# Side-chain variants of a minibinder against a death-on-curing toxin

The target was a type II toxin-antitoxin system death-on-curing family toxin from Eubacteriales.

Target sequence: MIYIDYRGLCDIYNNVVEVSGGGASGVLDEGRIMGILEQVKNDDYYPEIEDKVAYLFFSLNKYHCFQDGNKRIALAASIQFLNLNGYLFILNRFIREMENISIHVASGKVDNFLLKDIIQSIIYEDDFSEELKLQLIDAII

Starting binder sequence: SKAERMFMKEFSKFLTENLEKILTEWFWMNNNPDKVSEKERQERLAEMMEELFGMNADKEKELLKKYGLLN

Here is the predicted structure of the unmutated complex.
């Protein structure tokens, strides 16, 4: 498993997130970022790729590590993590679906448990099940 | 091995740089809905990802040969 280190995350932020945004820039909490990037490596809590991606996406989205662009860095970092680990084949769908989901994670409508189910479905299934679609609709309405 | 580590380092850099370009364009299109419709934005993503898939396959072969990992 190839992990993103602190320098790698800051590179994504500076090269992709900051240049595409129009707001304030910069890191608010370096220690929190380092903690997230270390915690994602823990196979006892995050044994599978979907567990690690869900944690990374959720944590970067919710924990306000940057002045601005936290939804975008959560998405971009998750995409890069999947890219580095050979999941290129699902990235088109991941980008499209998770861009829409990121707002609902930030607002608290999609919790970490539903988020994991969504990411698992994107990685392993061609489409969301009808049950998962209903769960998502119920969460965001 | 040393050759495998050098391959992975160079290939990972290639993967990273090209993904950053795609994501920069994707986020720009989202910020410019008056210039790019949602349908056009999704079609462009499909184009970029198809191109990336081909470039990654070609680059992988090139680097495997460079480091003596291709038969």
């Amino acid at each position: 498993m190839i992990y993103i280190d602190y320098r790698g995350l800051c590179d994504i932020y500076n090269n992709v997130v900051e240049v595409s945004g129009g707001g304030a820039s910069g890191v608010l909490d370096e220690g929190r970022i380092m903690g997230i990037l270390e915690q994602v490596k823990n196979d006892d809590y995050y044994p599978e790729i979907e567990d690690k991606v869900a944690y990374l996406f959720f944590s970067l989205n919710k924990y306000h590590c940057f002045q601005d662009g936290n939804k975008r860095i959560a998405l971009a970092a998750s995409i890069q993590f999947l890219n580095l680990n050979g999941y290129l084949f699902i990235l088109n769908r991941f980008i499209r679906e998770m861009e829409n989901i990121s707002i609902h994670v930030a607002s608290g409508k999609v919790d970490n448990f539903l988020l994991k189910d969504i990411i698992q479905s994107i990685i392993y299934e061609d489409d969301f099940s009808e049950e998962l679609k209903l769960q998502l609709i119920d969460a965001i309405i | 091995s040393k050759a495998e580590r050098m391959f992975m380092k160079e290939f990972s850099k290639f993967l990273t740089e090209n993904l950053e370009k795609i994501l920069t364009e994707w986020f720009w299109m989202n910020n410019n809905p008056d210039k790019v419709s949602e349908k056009e934005r999704q079609e462009r993503l499909a184009e970029m990802m198809e191109e990336l898939f081909g470039m990654n396959a070609d680059k992988e072969k090139e680097l495997l040969k460079k480091y003596g990992l291709l038969n």

All structures and effects on binding described here were computed rather than measured, and are best read as informed guesses.

## 1. Phe27 to Asp, Gln42 to Ser, Ala46 to Glu

In the starting binder, Phe27 on helix 1 lay against target Val16, Ser20, Arg72 and Leu75. On helix 2, Gln42 met target Arg96 and Ala46 grazed target Asn92. The predicted effect of these mutations was that binding got far weaker. No reliable pose emerged, so the start remained the working design. Putting a charge against Val16 and Leu75 was a plausible cause, though not an isolated one.

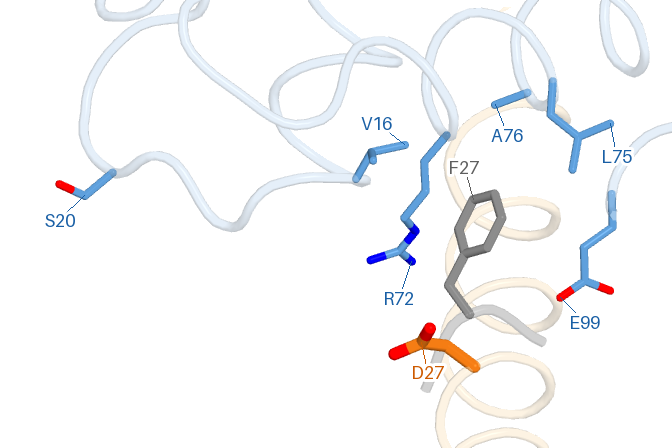
Phe27 to Asp, with the old side chain gray, the new one orange, and target residues including Val16, Ser20, Arg72 and Leu75 blue. These views use one predicted model apiece and draw its polar contacts as dashes; the description keeps to bonds found in a majority of the models.

## 2. Leu19 to Val, Leu45 to Gln, Asn56 to Phe

Binder Leu19 rested on target Ile79, Gln80 and Asn83, and Leu45 on target Asn92, Ile95 and Arg96, while Asn56 skimmed target Leu88. The binder bearing these mutations was predicted to engage the target far less tightly than the working design. It could not be placed with confidence, perhaps because replacing both leucines removed hydrophobic packing from both helices.

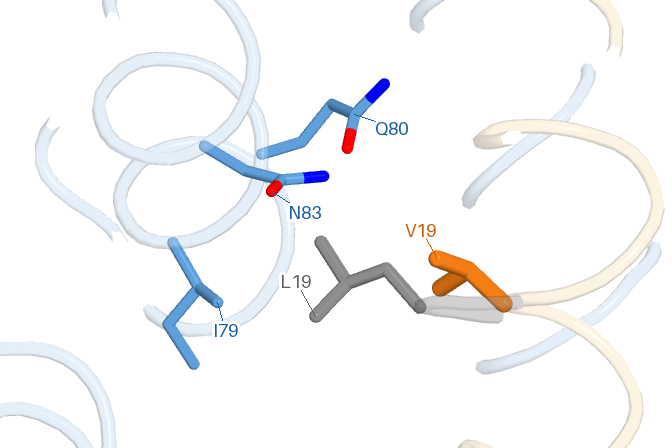
Leu19 to Val, overlaid on the earlier pose beside target Ile79, Gln80 and Asn83.

## 3. Leu15 to Lys

Leu15, on binder helix 1, made a backbone hydrogen bond to target Asn83. Modelled binding under this mutation was greatly improved, and Lys15 entered the working design. The same bond persisted, so the contacts did not explain the gain. Lysine may simply have suited a partly solvated position better.

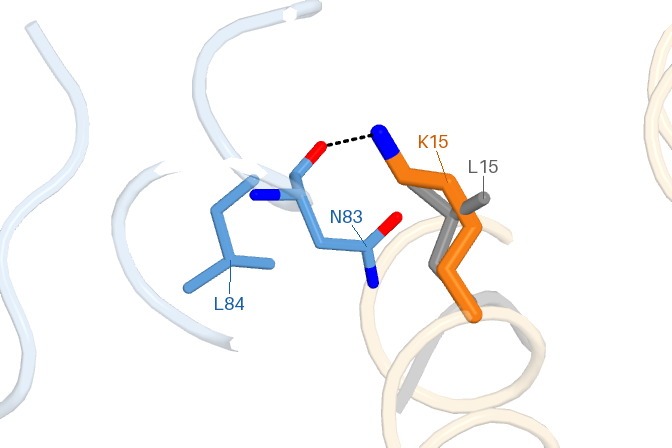
Leu15 to Lys, with target Asn83 and Leu84.

## 4. Thr16 to His

Binder Thr16 leaned on target Gln80 and hydrogen bonded to it. With histidine, the binder was expected to bind less avidly, so threonine stayed. His16 kept these interactions and added a backbone hydrogen bond to Gln80, leaving the loss unexplained, although the ring may have been awkward to accommodate.

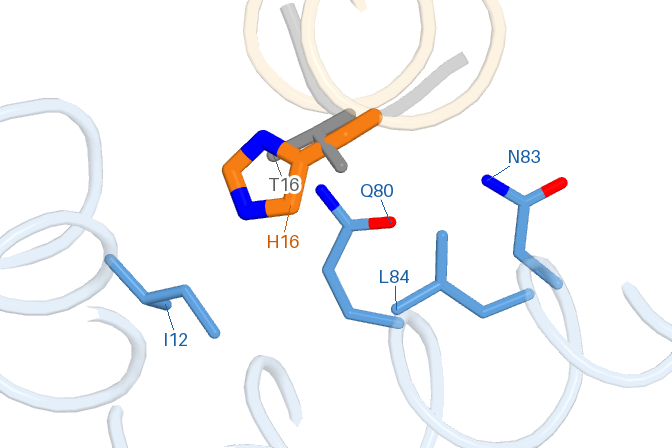
Thr16 to His, with target Ile12, Gln80, Asn83 and Leu84.

## 5. Ala46 to His

Ala46, on binder helix 2, only just reached target Asn92. The computed effect of histidine was that binding got neither stronger nor weaker, and alanine was retained. His46 remained at the fringe of Asn92, suggesting a peripheral position. A new hydrogen bond from binder Lys15 to the backbone of target Leu84 brought no evident benefit.

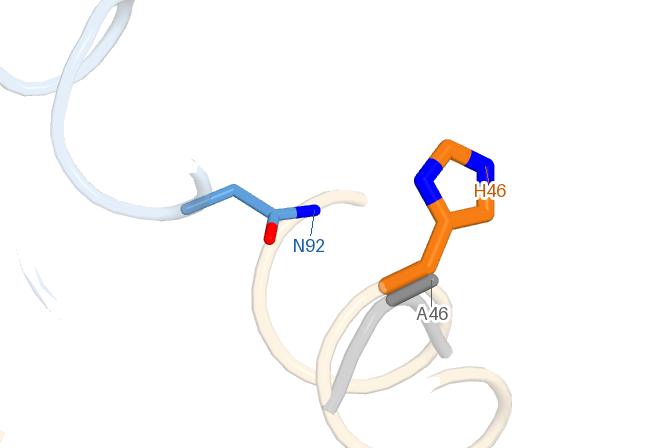
Ala46 to His, beside target Asn92.

## 6. Asn31 to Tyr

Asn31, on binder helix 1, hydrogen bonded to the backbone of target Ser20. The binder bearing tyrosine was predicted to engage the target much less tightly than the working design, and was dropped. Tyr31 lay against target Ser20, Gly21 and Arg72 and hydrogen bonded to the arginine. Presumably this did not repay the lost backbone bond or the cost of fitting a large ring.

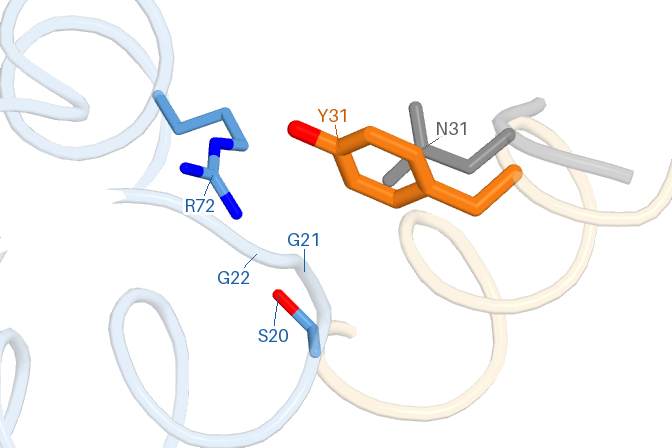
Asn31 to Tyr, with target Ser20, Gly21, Gly22 and Arg72.

## 7. Trp26 to Phe, Leu45 to Phe, Leu52 to His

Binder Trp26 covered target Ile95 and Glu99, hydrogen bonding to the latter. Binder Leu45 touched target Asn92, Ile95 and Arg96, and Leu52 met target Leu88. Predicted binding under these mutations was severely impaired, and none was kept.

Phe26 retained the packing but had no donor for Glu99, Phe45 lost Arg96, and His52 found no lasting partner. Binder Lys15 and Thr16 also lost their bonds to target Asn83 and Gln80. These scattered losses probably outweighed new packing elsewhere, but no single mutation could be blamed.

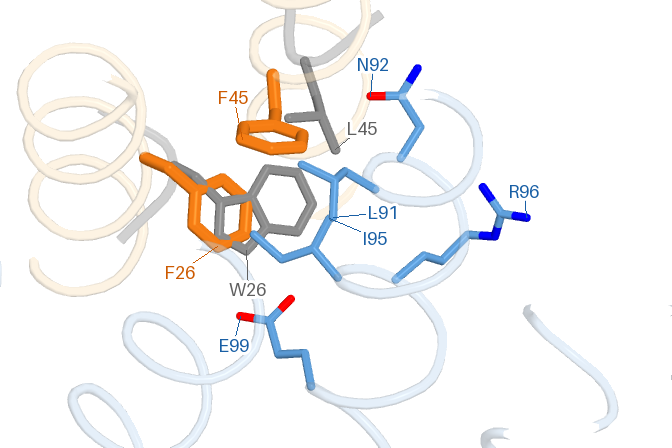
Trp26 to Phe and Leu45 to Phe, with target Leu91, Asn92, Ile95, Arg96 and Glu99.

## 8. Leu19 to Met

Binder Leu19 sat against target Ile79, Gln80 and Asn83. With methionine, the binder was expected to bind more avidly, and Met19 joined Lys15 in the working design. It touched the same residues, so its flexible, unbranched chain may just have fitted them better. Binder Thr16 now bonded to Gln80 through its backbone instead, and binder Met49 reached target Leu88.

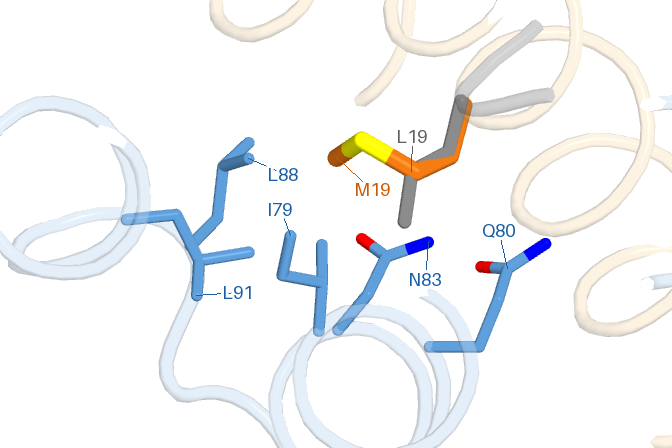
Leu19 to Met, with target Ile79, Gln80, Asn83, Leu88 and Leu91.

## 9. Leu23 to Tyr, Phe27 to Trp, Asn56 to Tyr

Binder Leu23 nestled against target Ala76 and Ile79, Phe27 occupied the patch around target Val16 and Leu75, and Asn56 brushed target Asn83 and Leu88. The predicted effect was that binding got far weaker, and the variant was discarded.

The binder adopted a different pose. Tyr23 moved to target Leu91, Asn92 and Ile95, bonding to the Asn92 backbone, while Trp27 had no stable contact and Tyr56 grazed target Arg96 and Glu99. The enlarged helix 1 face may no longer have fitted its site.

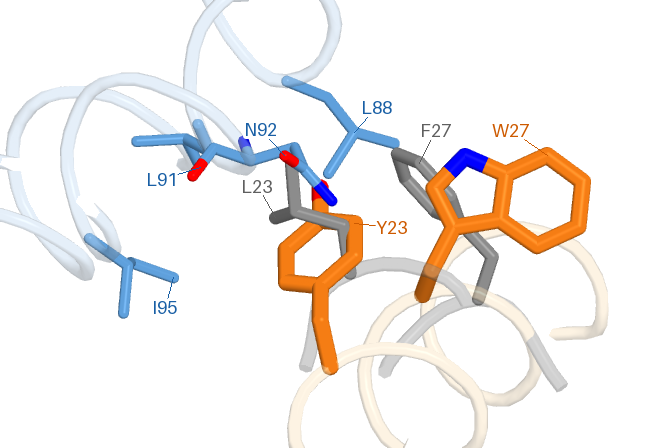
Leu23 to Tyr and Phe27 to Trp, with the old binder overlaid on the variant's pose near target Leu88, Leu91, Asn92 and Ile95.

## 10. Phe53 to Ile

Phe53, on binder helix 2, contacted target Leu88. The binder bearing isoleucine was modelled as engaging the target about as tightly as the working design, which kept Phe53. Ile53 still met Leu88, suggesting that an aliphatic side chain could serve as well as a ring.

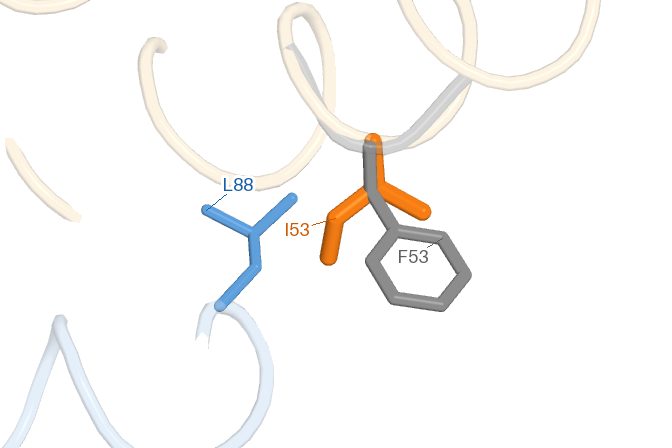
Phe53 to Ile, beside target Leu88.

## 11. Phe27 to Gln

The ring of binder Phe27 lay among target Val16, Arg72 and Leu75. Computed binding under this mutation was greatly impaired, so phenylalanine stayed. Gln27 held only Arg72, and the pose shifted, separating binder Glu20 from target Asn15 and Val16, and binder Leu45 from target Arg96. The ring's nonpolar packing probably helped to seat the whole binder.

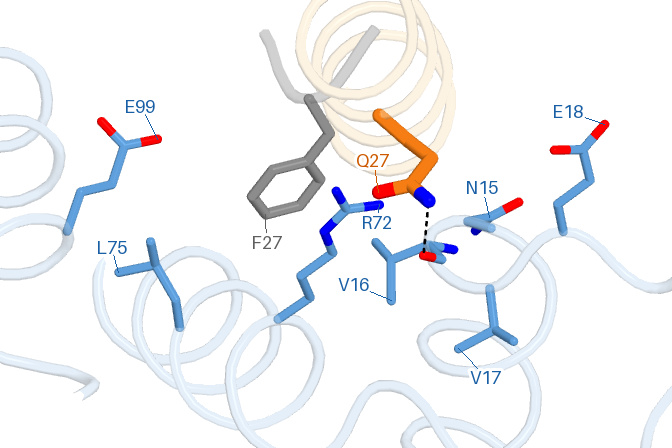
Phe27 to Gln, with target residues including Asn15, Val16, Arg72 and Leu75.

## 12. Thr16 to Ile

Binder Thr16 touched target Gln80 and bonded to it through the backbone. With isoleucine, the binder was expected to bind much as before, and the mutation was not adopted. Ile16 kept those interactions and also reached target Leu84. The hydroxyl thus seemed dispensable, with a beta-branched replacement better tolerated than histidine.

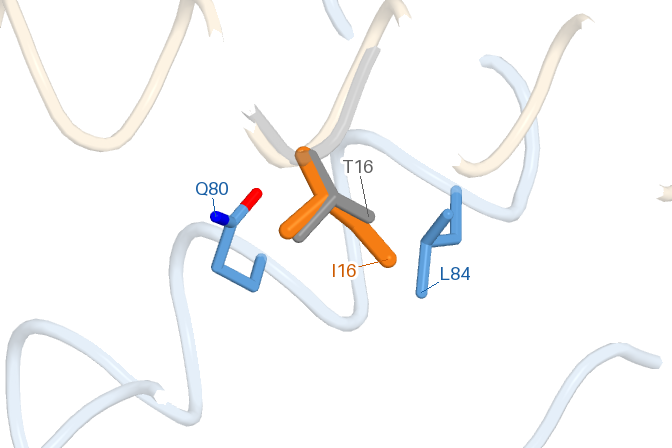
Thr16 to Ile, with target Gln80 and Leu84.

## 13. Trp26 to Ile

Binder Trp26 spanned target Ile95 and Glu99, donating a hydrogen bond to the glutamate. The modelled effect of isoleucine was that binding got much weaker, and tryptophan remained. Ile26 scarcely reached Ile95, and binder Glu20, Thr24 and Leu45 also lost contacts. Although binder Asn30 picked up a bond to Glu99, that apparently could not replace the broad indole.

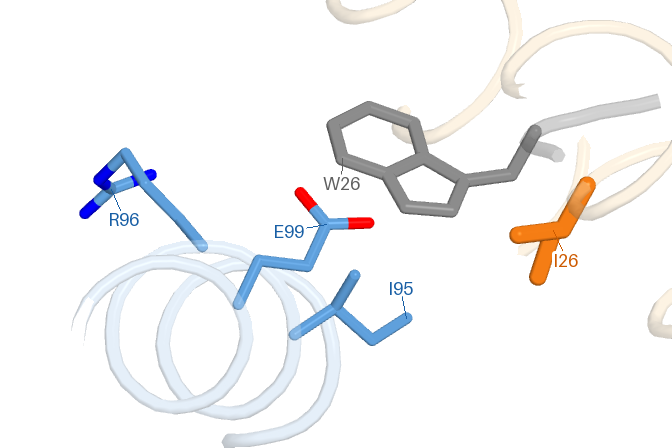
Trp26 to Ile, with target Ile95, Arg96 and Glu99.

## 14. Lys9 to Ala

Lys9, early in binder helix 1, made no persistent target contact. The binder bearing alanine was predicted to engage the target about as tightly as the working design, which was left unchanged. Ala9 found no partner either, consistent with a position outside the interface.

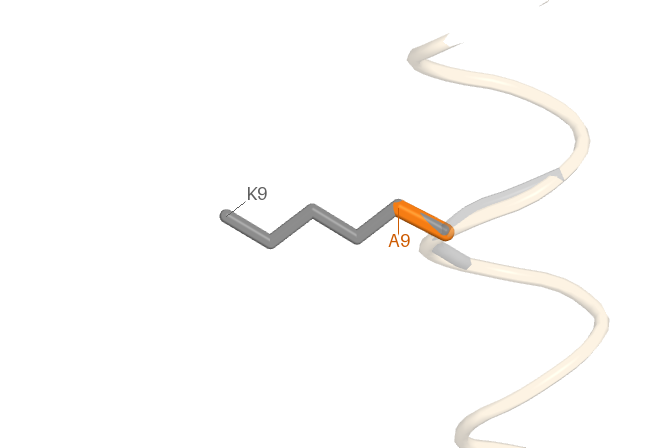
Lys9 to Ala, with no target residue near enough to draw.

## 15. Asn31 to Asp, Gln42 to Asn, Asn56 to Val

Binder Asn31 bonded to the backbone of target Ser20, Gln42 rested on target Arg96, and Asn56 lightly touched target Asn83 and Leu88. Predicted binding under these mutations was improved, and all three entered the working design.

Asp31 formed a salt bridge with target Arg72, Asn42 stayed on Arg96, and Val56 settled against Leu88. Binder Asn30 gained a hydrogen bond to target Glu99, while binder Thr24 lost its bond to target Asn15. Both the charge pairing and the added nonpolar contact could have helped, but their contributions were not separated.

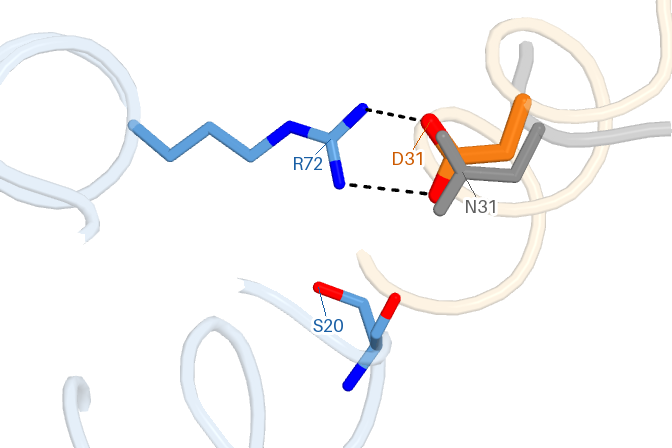
Asn31 to Asp, with target Ser20 and Arg72.

## 16. Phe27 to Val

Binder Phe27 still pressed against target Val16, Arg72 and Leu75. With valine, the binder was expected to bind less avidly, so the ring was retained. Val27 only grazed target Val16, Val19 and Arg72, and binder Trp26 lost its hydrogen bond to target Glu99. Though hydrophobic, valine was probably too short to fill the site.

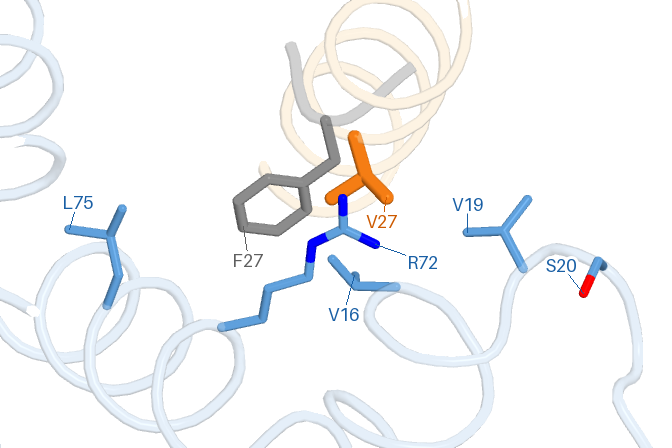
Phe27 to Val, with target Val16, Val19, Ser20, Arg72 and Leu75.

## 17. Trp26 to Tyr

Binder Trp26 lay across target Ile95, Arg96 and Glu99, hydrogen bonding to the last. The computed effect of tyrosine was that binding got neither stronger nor weaker, and Trp26 stayed. Tyr26 lost Arg96 but kept the other packing and the bond to Glu99, although binder Asn30 lost its own. An aromatic ring carrying a donor seemed to be what mattered.

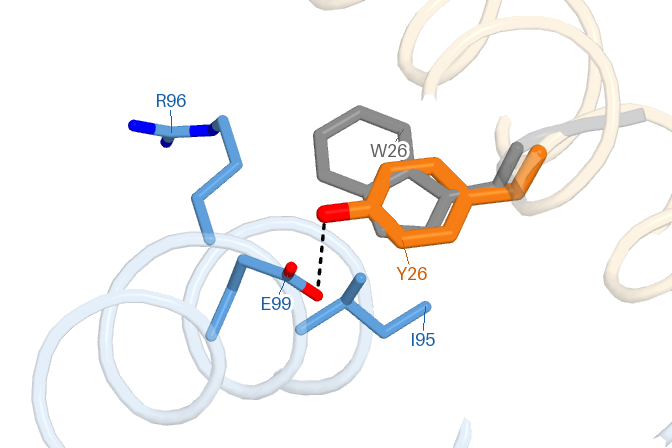
Trp26 to Tyr, with target Ile95, Arg96 and Glu99.

## 18. Glu20 to Asp

Glu20, on binder helix 1, contacted target Asn15 and Val16 and hydrogen bonded to the asparagine. The binder bearing aspartate was predicted to engage the target about as tightly as the working design, which kept glutamate. Asp20 still touched Val16 and bonded to Asn15, adding a bond to target Gln80, so either length of acid appeared adequate.

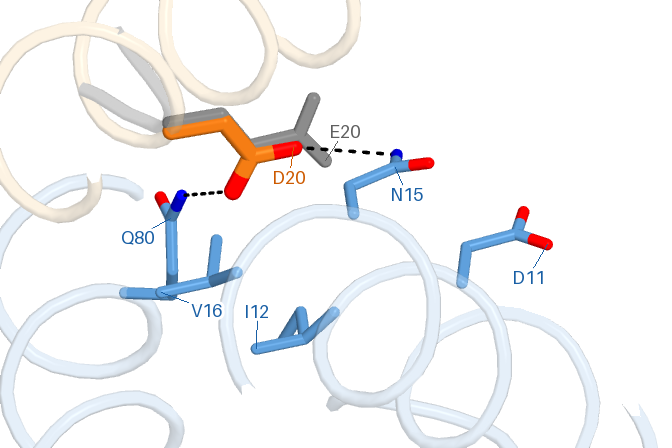
Glu20 to Asp, with target Asp11, Ile12, Asn15, Val16 and Gln80.

## 19. Leu23 to Val, Asp31 to Leu, Val56 to Ile

Binder Leu23 contacted target Ala76 and Ile79, Asp31 paired with target Arg72, and Val56 met target Leu88. Modelled binding under these mutations was severely impaired, and none was carried forward. No dependable pose was found. Shortening Leu23 and removing the salt bridge were plausible causes, but neither was tested alone.

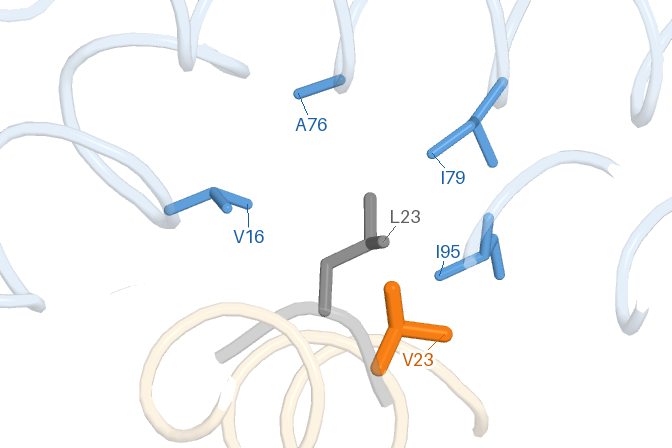
Leu23 to Val, overlaid on the earlier pose beside target Val16, Ala76, Ile79 and Ile95.

## The final design and the target's preferences

The best design overall was variant 15, combining Leu15 to Lys, Leu19 to Met, Asn31 to Asp, Gln42 to Asn and Asn56 to Val. Its interface was confidently modelled, and its predicted binding was far better than that of the start.

Final sequence: SKAERMFMKEFSKFKTENMEKILTEWFWMNDNPDKVSEKERNERLAEMMEELFGMVADKEKELLKKYGLLN

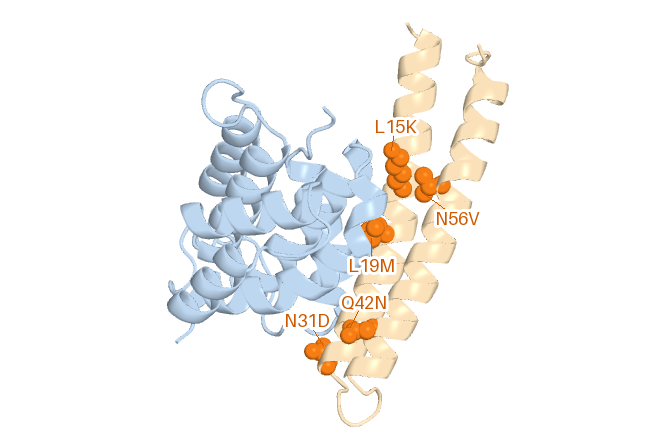
The final complex, with the target pale blue, the binder pale orange, and side chains that differ from the start as orange spheres.

The predictions favored an aromatic pair on binder helix 1: phenylalanine at 27 against target Val16, Arg72 and Leu75, and tryptophan or tyrosine at 26 to cover target Ile95 and bond to Glu99. They preferred methionine over leucine at 19, against target Ile79, Gln80 and Asn83, and strongly preferred lysine over leucine at 15. Leucine at 23 and 45, aspartate at 31 facing target Arg72, and valine at 56 beside target Leu88 also appeared suitable, though only from combined mutations.

Binder positions 9, 20, 46 and 53 tolerated the single mutations tried, and 16 accepted isoleucine. The predictions argued against small or polar residues at 27, isoleucine at 26, histidine at 16, tyrosine at 31 and, less certainly, enlarging 23 and 27 together.